Designing a nanobody against PqqD

Target, the pyrroloquinoline quinone biosynthesis protein PqqD: MEELNTRLAQCYKKDDQLVSREIAGELILVPIRAHANELDSIFTLNETGAWIWEQLDGEKSLAEICSGLVSEFEVNTETAEQDLLEIIQNLEAIQAVVKV

Starting nanobody, 124 residues: QVQLVESGGSLVQPGGSLRLSCAASGRSSSRYHMGWFRQAPGKEREFVAAILGSEGIRNYADSAKGRFTLSRDNTKNTVYLQMNSLKPDDTAVYYCAAVSRYFGFVTEGNVAYWGQGTQVTVSS

Predicted complex (target, then binder):
């Protein structure tokens, strides 16, 4: 059993502590509970990142999101898996998403 | 899995120049936004410069504009920070950073991979 399969079976949902706003095809994530130290933590997602963000509903697994990424953006499966796991780790570290 | 290794940090006199290198391995650096941060003793780590994506719009902190130039050599999978007109205030550990291209820009919070750092000291 591969460690990758275990990670891809996980589901994530958006943290309700962020507000999102679309500008020019990019998605801006802004923390609701701003501190002086946290005011510098505005995050912008490009079209692909925004698409991934929209899939994080607590019900789709990362494997399902990966399959969608491959079909929507003409990336190979290995690249999609690596990219997805990397951005999910980042989003989790900044508390933008939570594991279900 | 990307490993980033910085080099080129040294002791230089004010007004001098240094070129920092960040060699990436594992995946091509062109798949990431690549950037530099620095941390002076007793201070928080701060953004210095970034090159976005494979074709690379370059962003610089105000303290770096006009003095530092970021470039990328895809054949060596390496990014460079050319630092000119160095000042004592530039003394810091400089860290290479890789950020998923799915973000719009580089911030400390969205760094996926950090290098170990290279020391730059500007002192007479």
């Amino acid at each position: 059993m591969e460690e990758l399969n275990t990670r891809l079976a996980q589901c994530y949902k958006k943290d309700d502590q962020l507000v999102s706003r679309e500008i020019a095809g990019e998605l801006i994530l802004v923390p609701i509970r701003a501190h002086a130290n946290e005011l510098d933590s505005i995050f912008t997602l490009n079209e692909t990142g925004a698409w991934i963000w929209e899939q994080l509903d607590g019900e789709k697994s990362l494997a399902e999101i990966c399959s969608g990424l491959v079909s929507e953006f003409e990336v190979n499966t290995e690249t999609a898996e690596q990219d997805l796991l990397e951005i999910i780790q980042n989003l989790e570290a900044i508390q933008a998403v939570v594991k279900v | 899995q990307v490993q980033l290794v910085e080099s080129g940090g040294s002791l230089v006199q004010p007004g001098g120049s240094l070129r920092l290198s960040c060699a990436a391995s594992g995946r091509s650096s062109s798949r990431y936004h690549m950037g530099w941060f620095r941390q002076a003793p007793g201070k928080e780590r701060e953004f210095v410069a970034a090159i976005l994506g494979s074709e690379g719009i370059r962003n610089y902190a105000d303290s770096a504009k006009g003095r530092f130039t970021l470039s990328r050599d895809n054949t060596k999978n390496t990014v460079y920070l050319q630092m000119n007109s160095l000042k004592p205030d530039d003394t810091a550990v400089y860290y290479c950073a890789a950020v998923s291209r799915y973000f719009g820009f580089v911030t400390e919070g969205n760094v996926a991979y950090w290098g170990q750092g290279t020391q730059v000291t500007v002192s007479s």

Residues are numbered sequentially along each chain, not by an antibody scheme. The site on PqqD combines a strand and loop segment, I42 to N46, with helical surfaces that include the hydrophobic I52, I87 and L91 and the acidic D83 and E86. The nanobody's CDR3 loop runs along the segment and against the helices, while R27, R31 and Y32 of its CDR1 meet the acidic patch. All structures and binding effects here come from computation, not experiment.

Each variant is built on the current lead, initially the starting nanobody, and compared with it. Substitutions are always in the nanobody.

The nanobody's R101, in CDR3, makes a backbone hydrogen bond to the target's N46. How does R101->P affect affinity? Predicted affinity decreases, and the variant has no reliably modelled position on the target. Proline lacks a backbone NH and restricts the chain's shape, so it may disturb the way the loop meets N46.

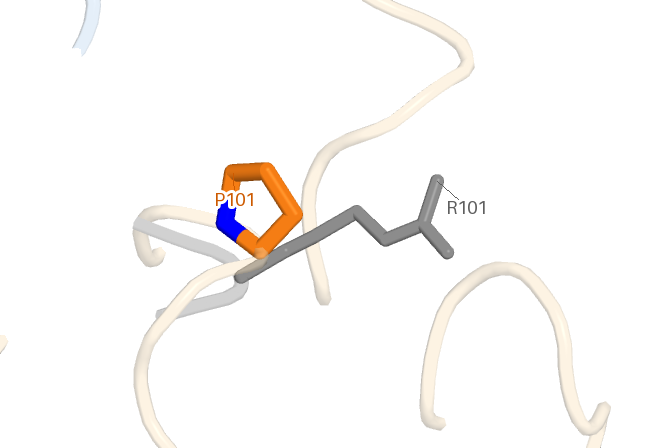
R101->P, with no target residue near enough to draw; close-ups show the old side chain in gray, the new in orange and target residues in blue. Dashes in these pictures mark polar contacts in a single prediction; some don't hold up in repeat predictions, and the text doesn't count them.

F105, further along CDR3, rests against the target's strand residue T44. Could F105->H boost binding? No, predicted binding stays about level, and the lead is unchanged. Histidine keeps the packing and adds a hydrogen bond to T44, which may only make up for its smaller, less hydrophobic ring.

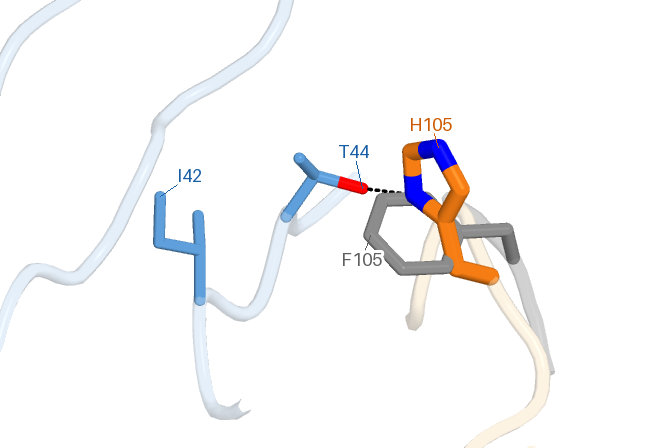
F105->H beside the target's I42 and T44.

N110 of CDR3 lies against the target's F43. Is N110->D an improvement over the current lead? No, it is a predicted step backward, with an uncertain placement on the target. Aspartate is nearly the same shape as asparagine, so the likely problem is a negative charge beside an aromatic ring on an already acidic protein.

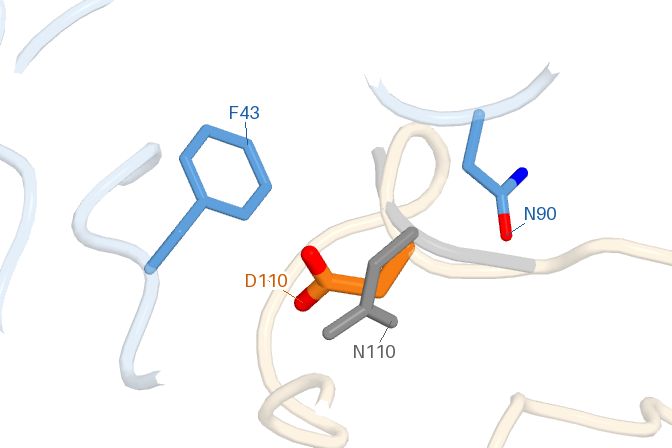
N110->D, overlaid on the lead's pose, with the target's F43 and N90.

Y102 of CDR3 packs among the target's T48, G49, I52, D83 and I87, hydrogen-bonds to D83 and pairs backbone to backbone with N46. Is Y102->H a gain or a loss? It is a large predicted loss, and no dependable complex emerges. A shorter, more polar ring probably fills this partly hydrophobic pocket poorly.

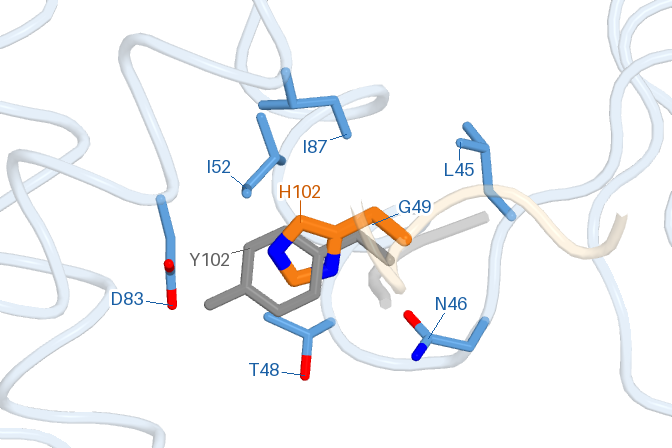
Y102->H among target residues including N46, T48, G49, I52, D83 and I87.

S100 of CDR3 only grazes the target's I87. Should S100->N be prioritized when choosing binders to make? Yes, predicted binding rises, and this variant becomes the current lead. Asparagine packs on I87 and hydrogen-bonds to the backbone of the target's D83. Its extra length seems to close a gap without bringing in a charge.

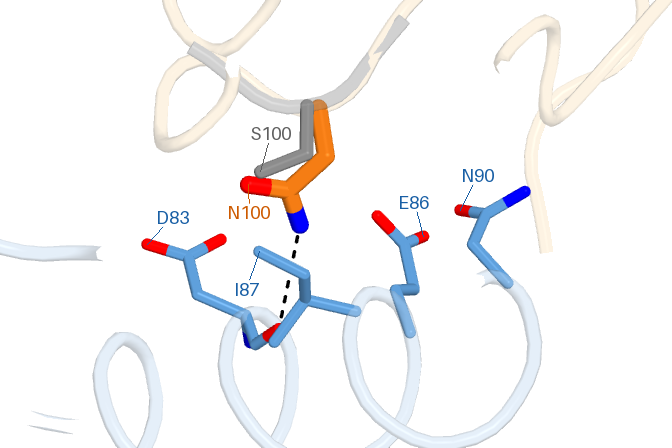
S100->N with the target's D83, E86, I87 and N90.

With N100 now touching the target's D83 backbone and I87, what does N100->R do to affinity? Predicted affinity falls sharply, and the model cannot settle on a bound arrangement. Arginine might seem a natural partner for the nearby acids, but it is probably too long for a space that suits asparagine.

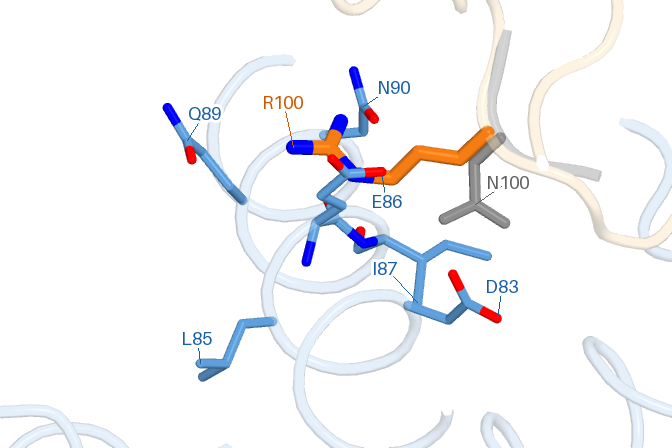
N100->R, overlaid on the lead's pose, near the target's D83, E86, I87 and N90.

F103 of CDR3 sits against the target's L45, I87, N90 and L91. Could F103->W strengthen binding? Yes, it is predicted to, and W103 joins N100 in the current lead. Tryptophan keeps those contacts, reaches the target's F43 and T44, and hydrogen-bonds to N90. The larger ring probably fills the hollow between strand and helix more fully, while its NH suits a polar rim. Nearby, the nanobody's R101 now packs on the target's D83, and Y102 gives up its hydrogen bond to that residue.

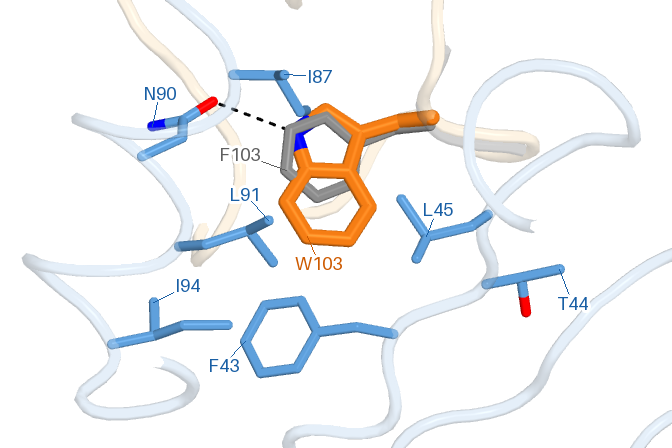
F103->W among the target's F43, T44, L45, I87, N90, L91 and I94.

G109 of CDR3 makes only glancing contact with the target's F43 and I94. Does G109->S improve on the current lead? No, it is a long step backward in the prediction, leaving the binding geometry in doubt. Such light contacts do not explain the result. The loop may need a backbone shape that favors glycine, or there may be no room for a side chain.

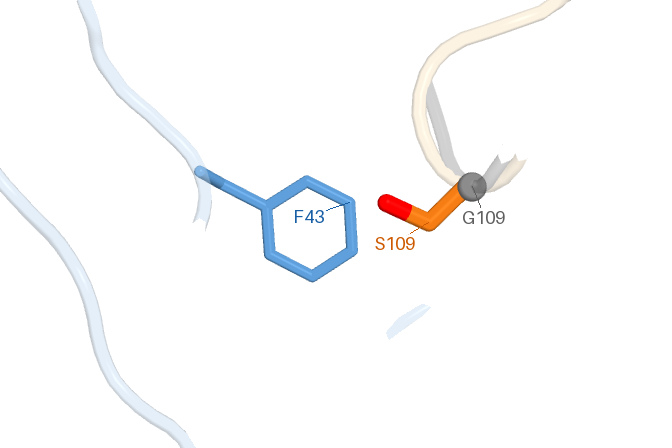
G109->S, overlaid on the lead's pose, beside the target's F43.

A112, late in CDR3, brushes the target's E86 and N90. Would A112->G be a gain or a loss? Seemingly neither: the prediction is a wash, and the lead keeps alanine. Glycine still skims N90, and the nanobody's R101 no longer packs on the target's D83. The alanine methyl group appears to contribute little.

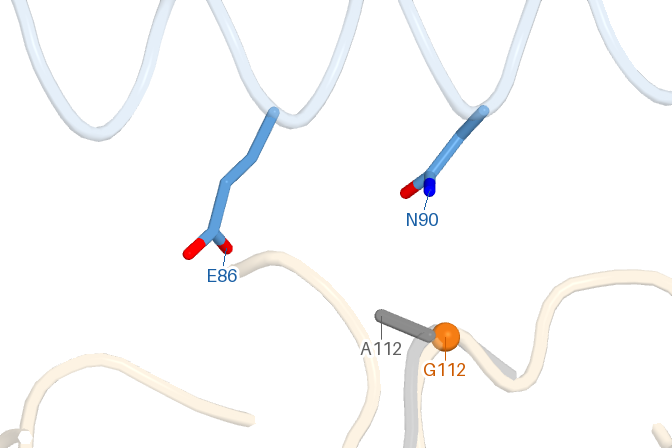
A112->G with the target's E86 and N90.

In the current lead, Y102 pairs with the backbone of the target's N46 and packs on T48, G49, I52, L69, D83 and I87. Does Y102->L deserve priority? No, predicted binding falls steeply, and the complex cannot be modelled with confidence. Leucine is hydrophobic, but it presumably lacks the reach and flat face of tyrosine.

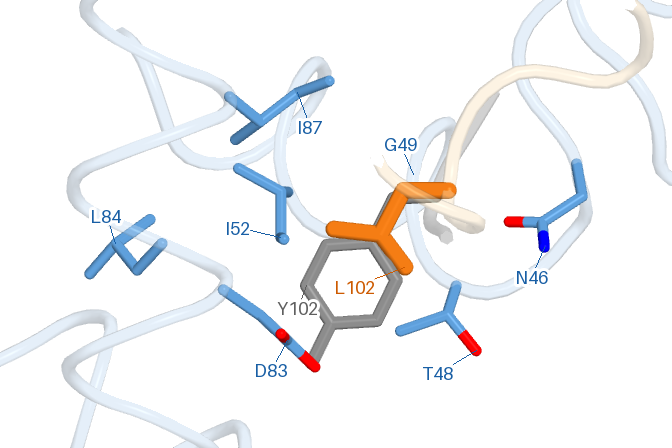
Y102->L with the target's N46, T48, G49, I52, D83, L84 and I87.

Starting from the same tyrosine in the same pocket, how does Y102->M affect affinity? Predicted affinity decreases greatly. Methionine preserves the backbone pairing with the target's N46 and the packing on T48, G49, I52 and I87, but misses L69 and D83. The nanobody's R101 also loses its packing on D83. A slim, flexible chain seems unable to fill the space as the ring does.

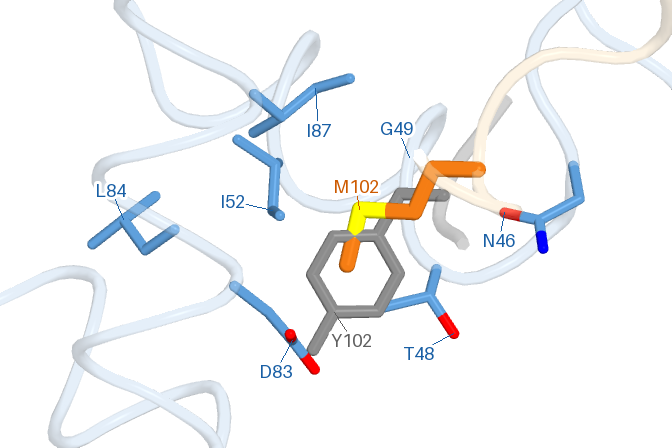
Y102->M with the target's N46, T48, G49, I52, D83, L84 and I87.

Could Y102->V, which puts a short branched side chain in that tyrosine's pocket, boost binding? No, it is expected to reduce binding severely. Valine keeps the backbone pairing and touches the target's N46, T48, G49 and I87, but falls short of I52, L69 and D83. Elsewhere in the nanobody, N100 shifts its hydrogen bond from the backbone of D83 to the side chain, R101 stops packing on D83, and N110 leaves the target's F43. All the replacements tried here suggest that the pocket needs a large aromatic residue.

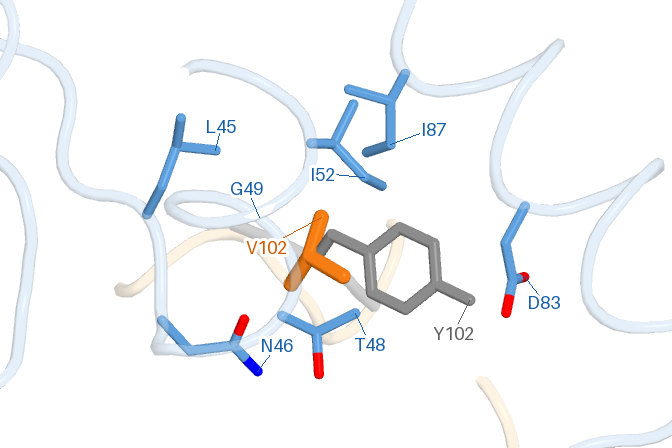
Y102->V among target residues including N46, T48, G49, I52, D83 and I87.

N100 in the current lead hydrogen-bonds to the target's E86 and D83 backbone, and packs on I87. Is N100->D an improvement? No, it is a major predicted setback, with no trustworthy bound structure. Aspartate cannot donate hydrogen bonds as the amide does, and its charge is probably repelled by D83 and E86.

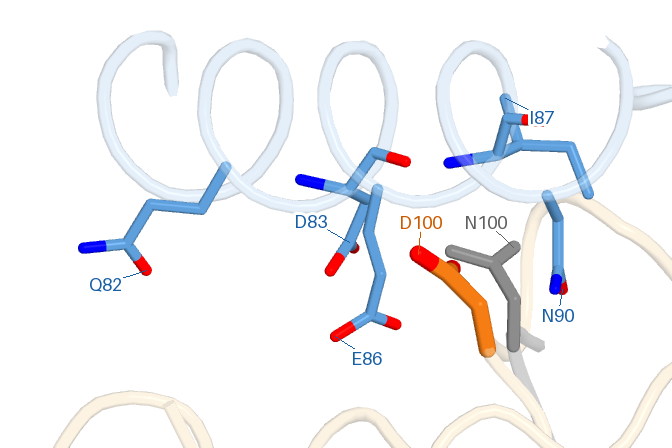
N100->D, overlaid on the lead's pose, with the target's Q82, D83, E86, I87 and N90.

With N100 and W103 in place, the nanobody's F105 is only just in contact with the target's T44. Is F105->H a gain or a loss in this setting? It is a large predicted gain, and H105 enters the current lead. Histidine packs on the target's F43 and T44 and hydrogen-bonds to the T44 backbone. The same substitution made no clear difference in the starting nanobody, so the intervening changes may have positioned the loop to use it. These variants do not separate the roles of N100 and W103 in that effect.

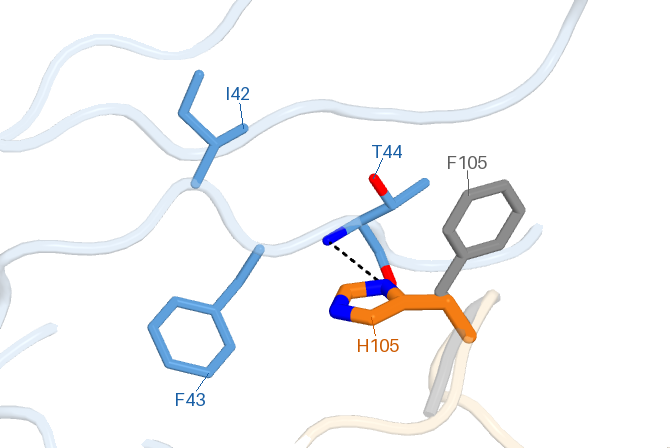
F105->H with the target's I42, F43 and T44.

A112 now packs on the target's E86. Should A112->I be prioritized? There is no particular reason to, as predicted binding is about unchanged, and alanine stays. Isoleucine packs on the target's Q89 and N90 instead. Since glycine was also tolerated, this position probably lies at a forgiving edge of the interface.

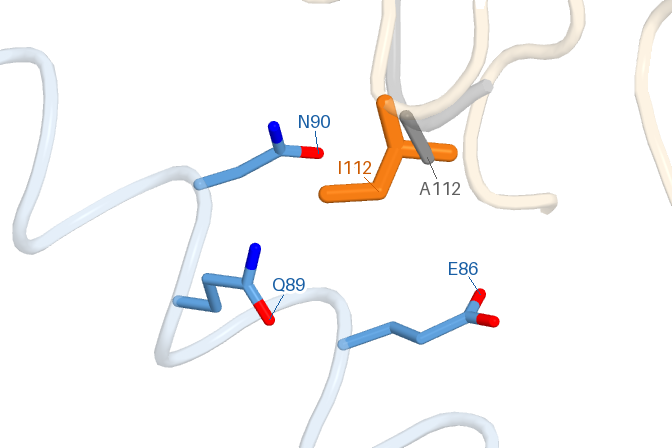
A112->I with the target's E86, Q89 and N90.

Y32, in CDR1, both packs on and hydrogen-bonds to the target's E86. What is the effect of Y32->K on affinity? Predicted affinity drops heavily, and the nanobody's placement becomes unreliable. Lysine could in principle form a salt bridge, but a flexible charged chain probably cannot replace a rigid ring with a well-placed hydroxyl.

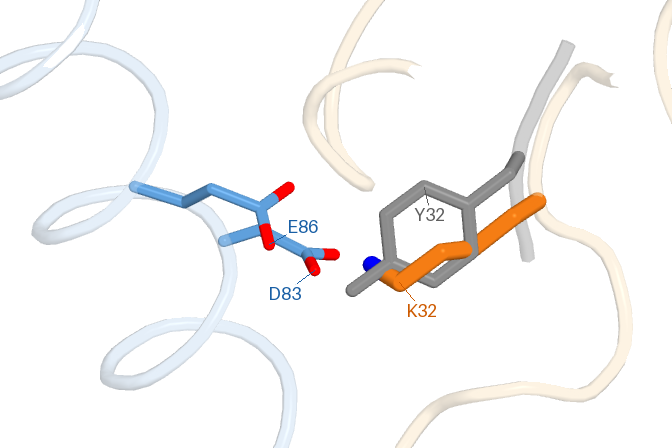
Y32->K, overlaid on the lead's pose, near the target's D83 and E86.

G104 of CDR3 pairs backbone to backbone with the target's T44. Could G104->K boost binding? No, predicted binding stays about level, so glycine remains. Lysine keeps the pairing, packs on the target's E26 and T44, and forms a salt bridge with E26. The nanobody's R27 also gains a hydrogen bond to the target's Q82 and a salt bridge with D83. However, R31 loses its hydrogen bond to Q82, W103 its backbone hydrogen bond to N46, and H105 its packing on F43. The gains and losses may simply cancel.

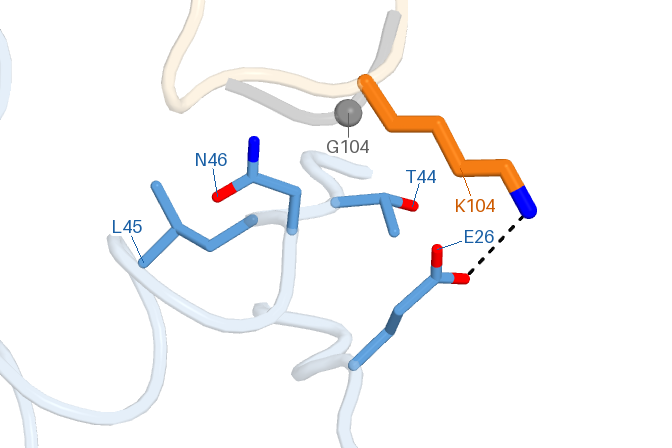
G104->K with the target's E26, T44, L45 and N46.

The best design overall carries S100->N/F103->W/F105->H. It is predicted to bind far better than the starting nanobody, and its interface is modelled with confidence.

Final sequence: QVQLVESGGSLVQPGGSLRLSCAASGRSSSRYHMGWFRQAPGKEREFVAAILGSEGIRNYADSAKGRFTLSRDNTKNTVYLQMNSLKPDDTAVYYCAAVNRYWGHVTEGNVAYWGQGTQVTVSS

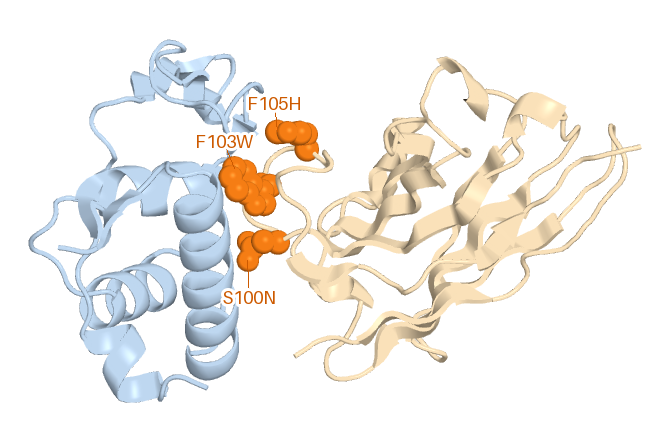
The final complex, with the target pale blue, the nanobody pale orange and the side chains changed from the start as orange spheres.

Against PqqD, the predictions favor a CDR3 that pairs its backbone with the target's T44 and N46 and presents two large aromatic side chains. Tyrosine at nanobody position 102 fills the pocket around the target's G49, I52 and I87, and tryptophan at 103 covers F43, L45 and L91 while hydrogen-bonding to N90. With tryptophan at 103 and a compact, neutral asparagine at 100, histidine is favored at 105, against the target's strand. The acidic D83 and E86 are met by that asparagine, by the nanobody's R27, R31 and R101, and by its Y32 and Y113, though among these arginines and tyrosines only R101 and Y32 were varied.

The predictions disfavor smaller or nonaromatic residues at nanobody position 102, proline at 101, serine in place of G109, and aspartate at 100 or 110. Positive charge is no automatic remedy for an acidic target, since arginine at 100 and lysine at 32 both fare badly. Positions 104 and 112 tolerate the changes tried, but with no predicted gain.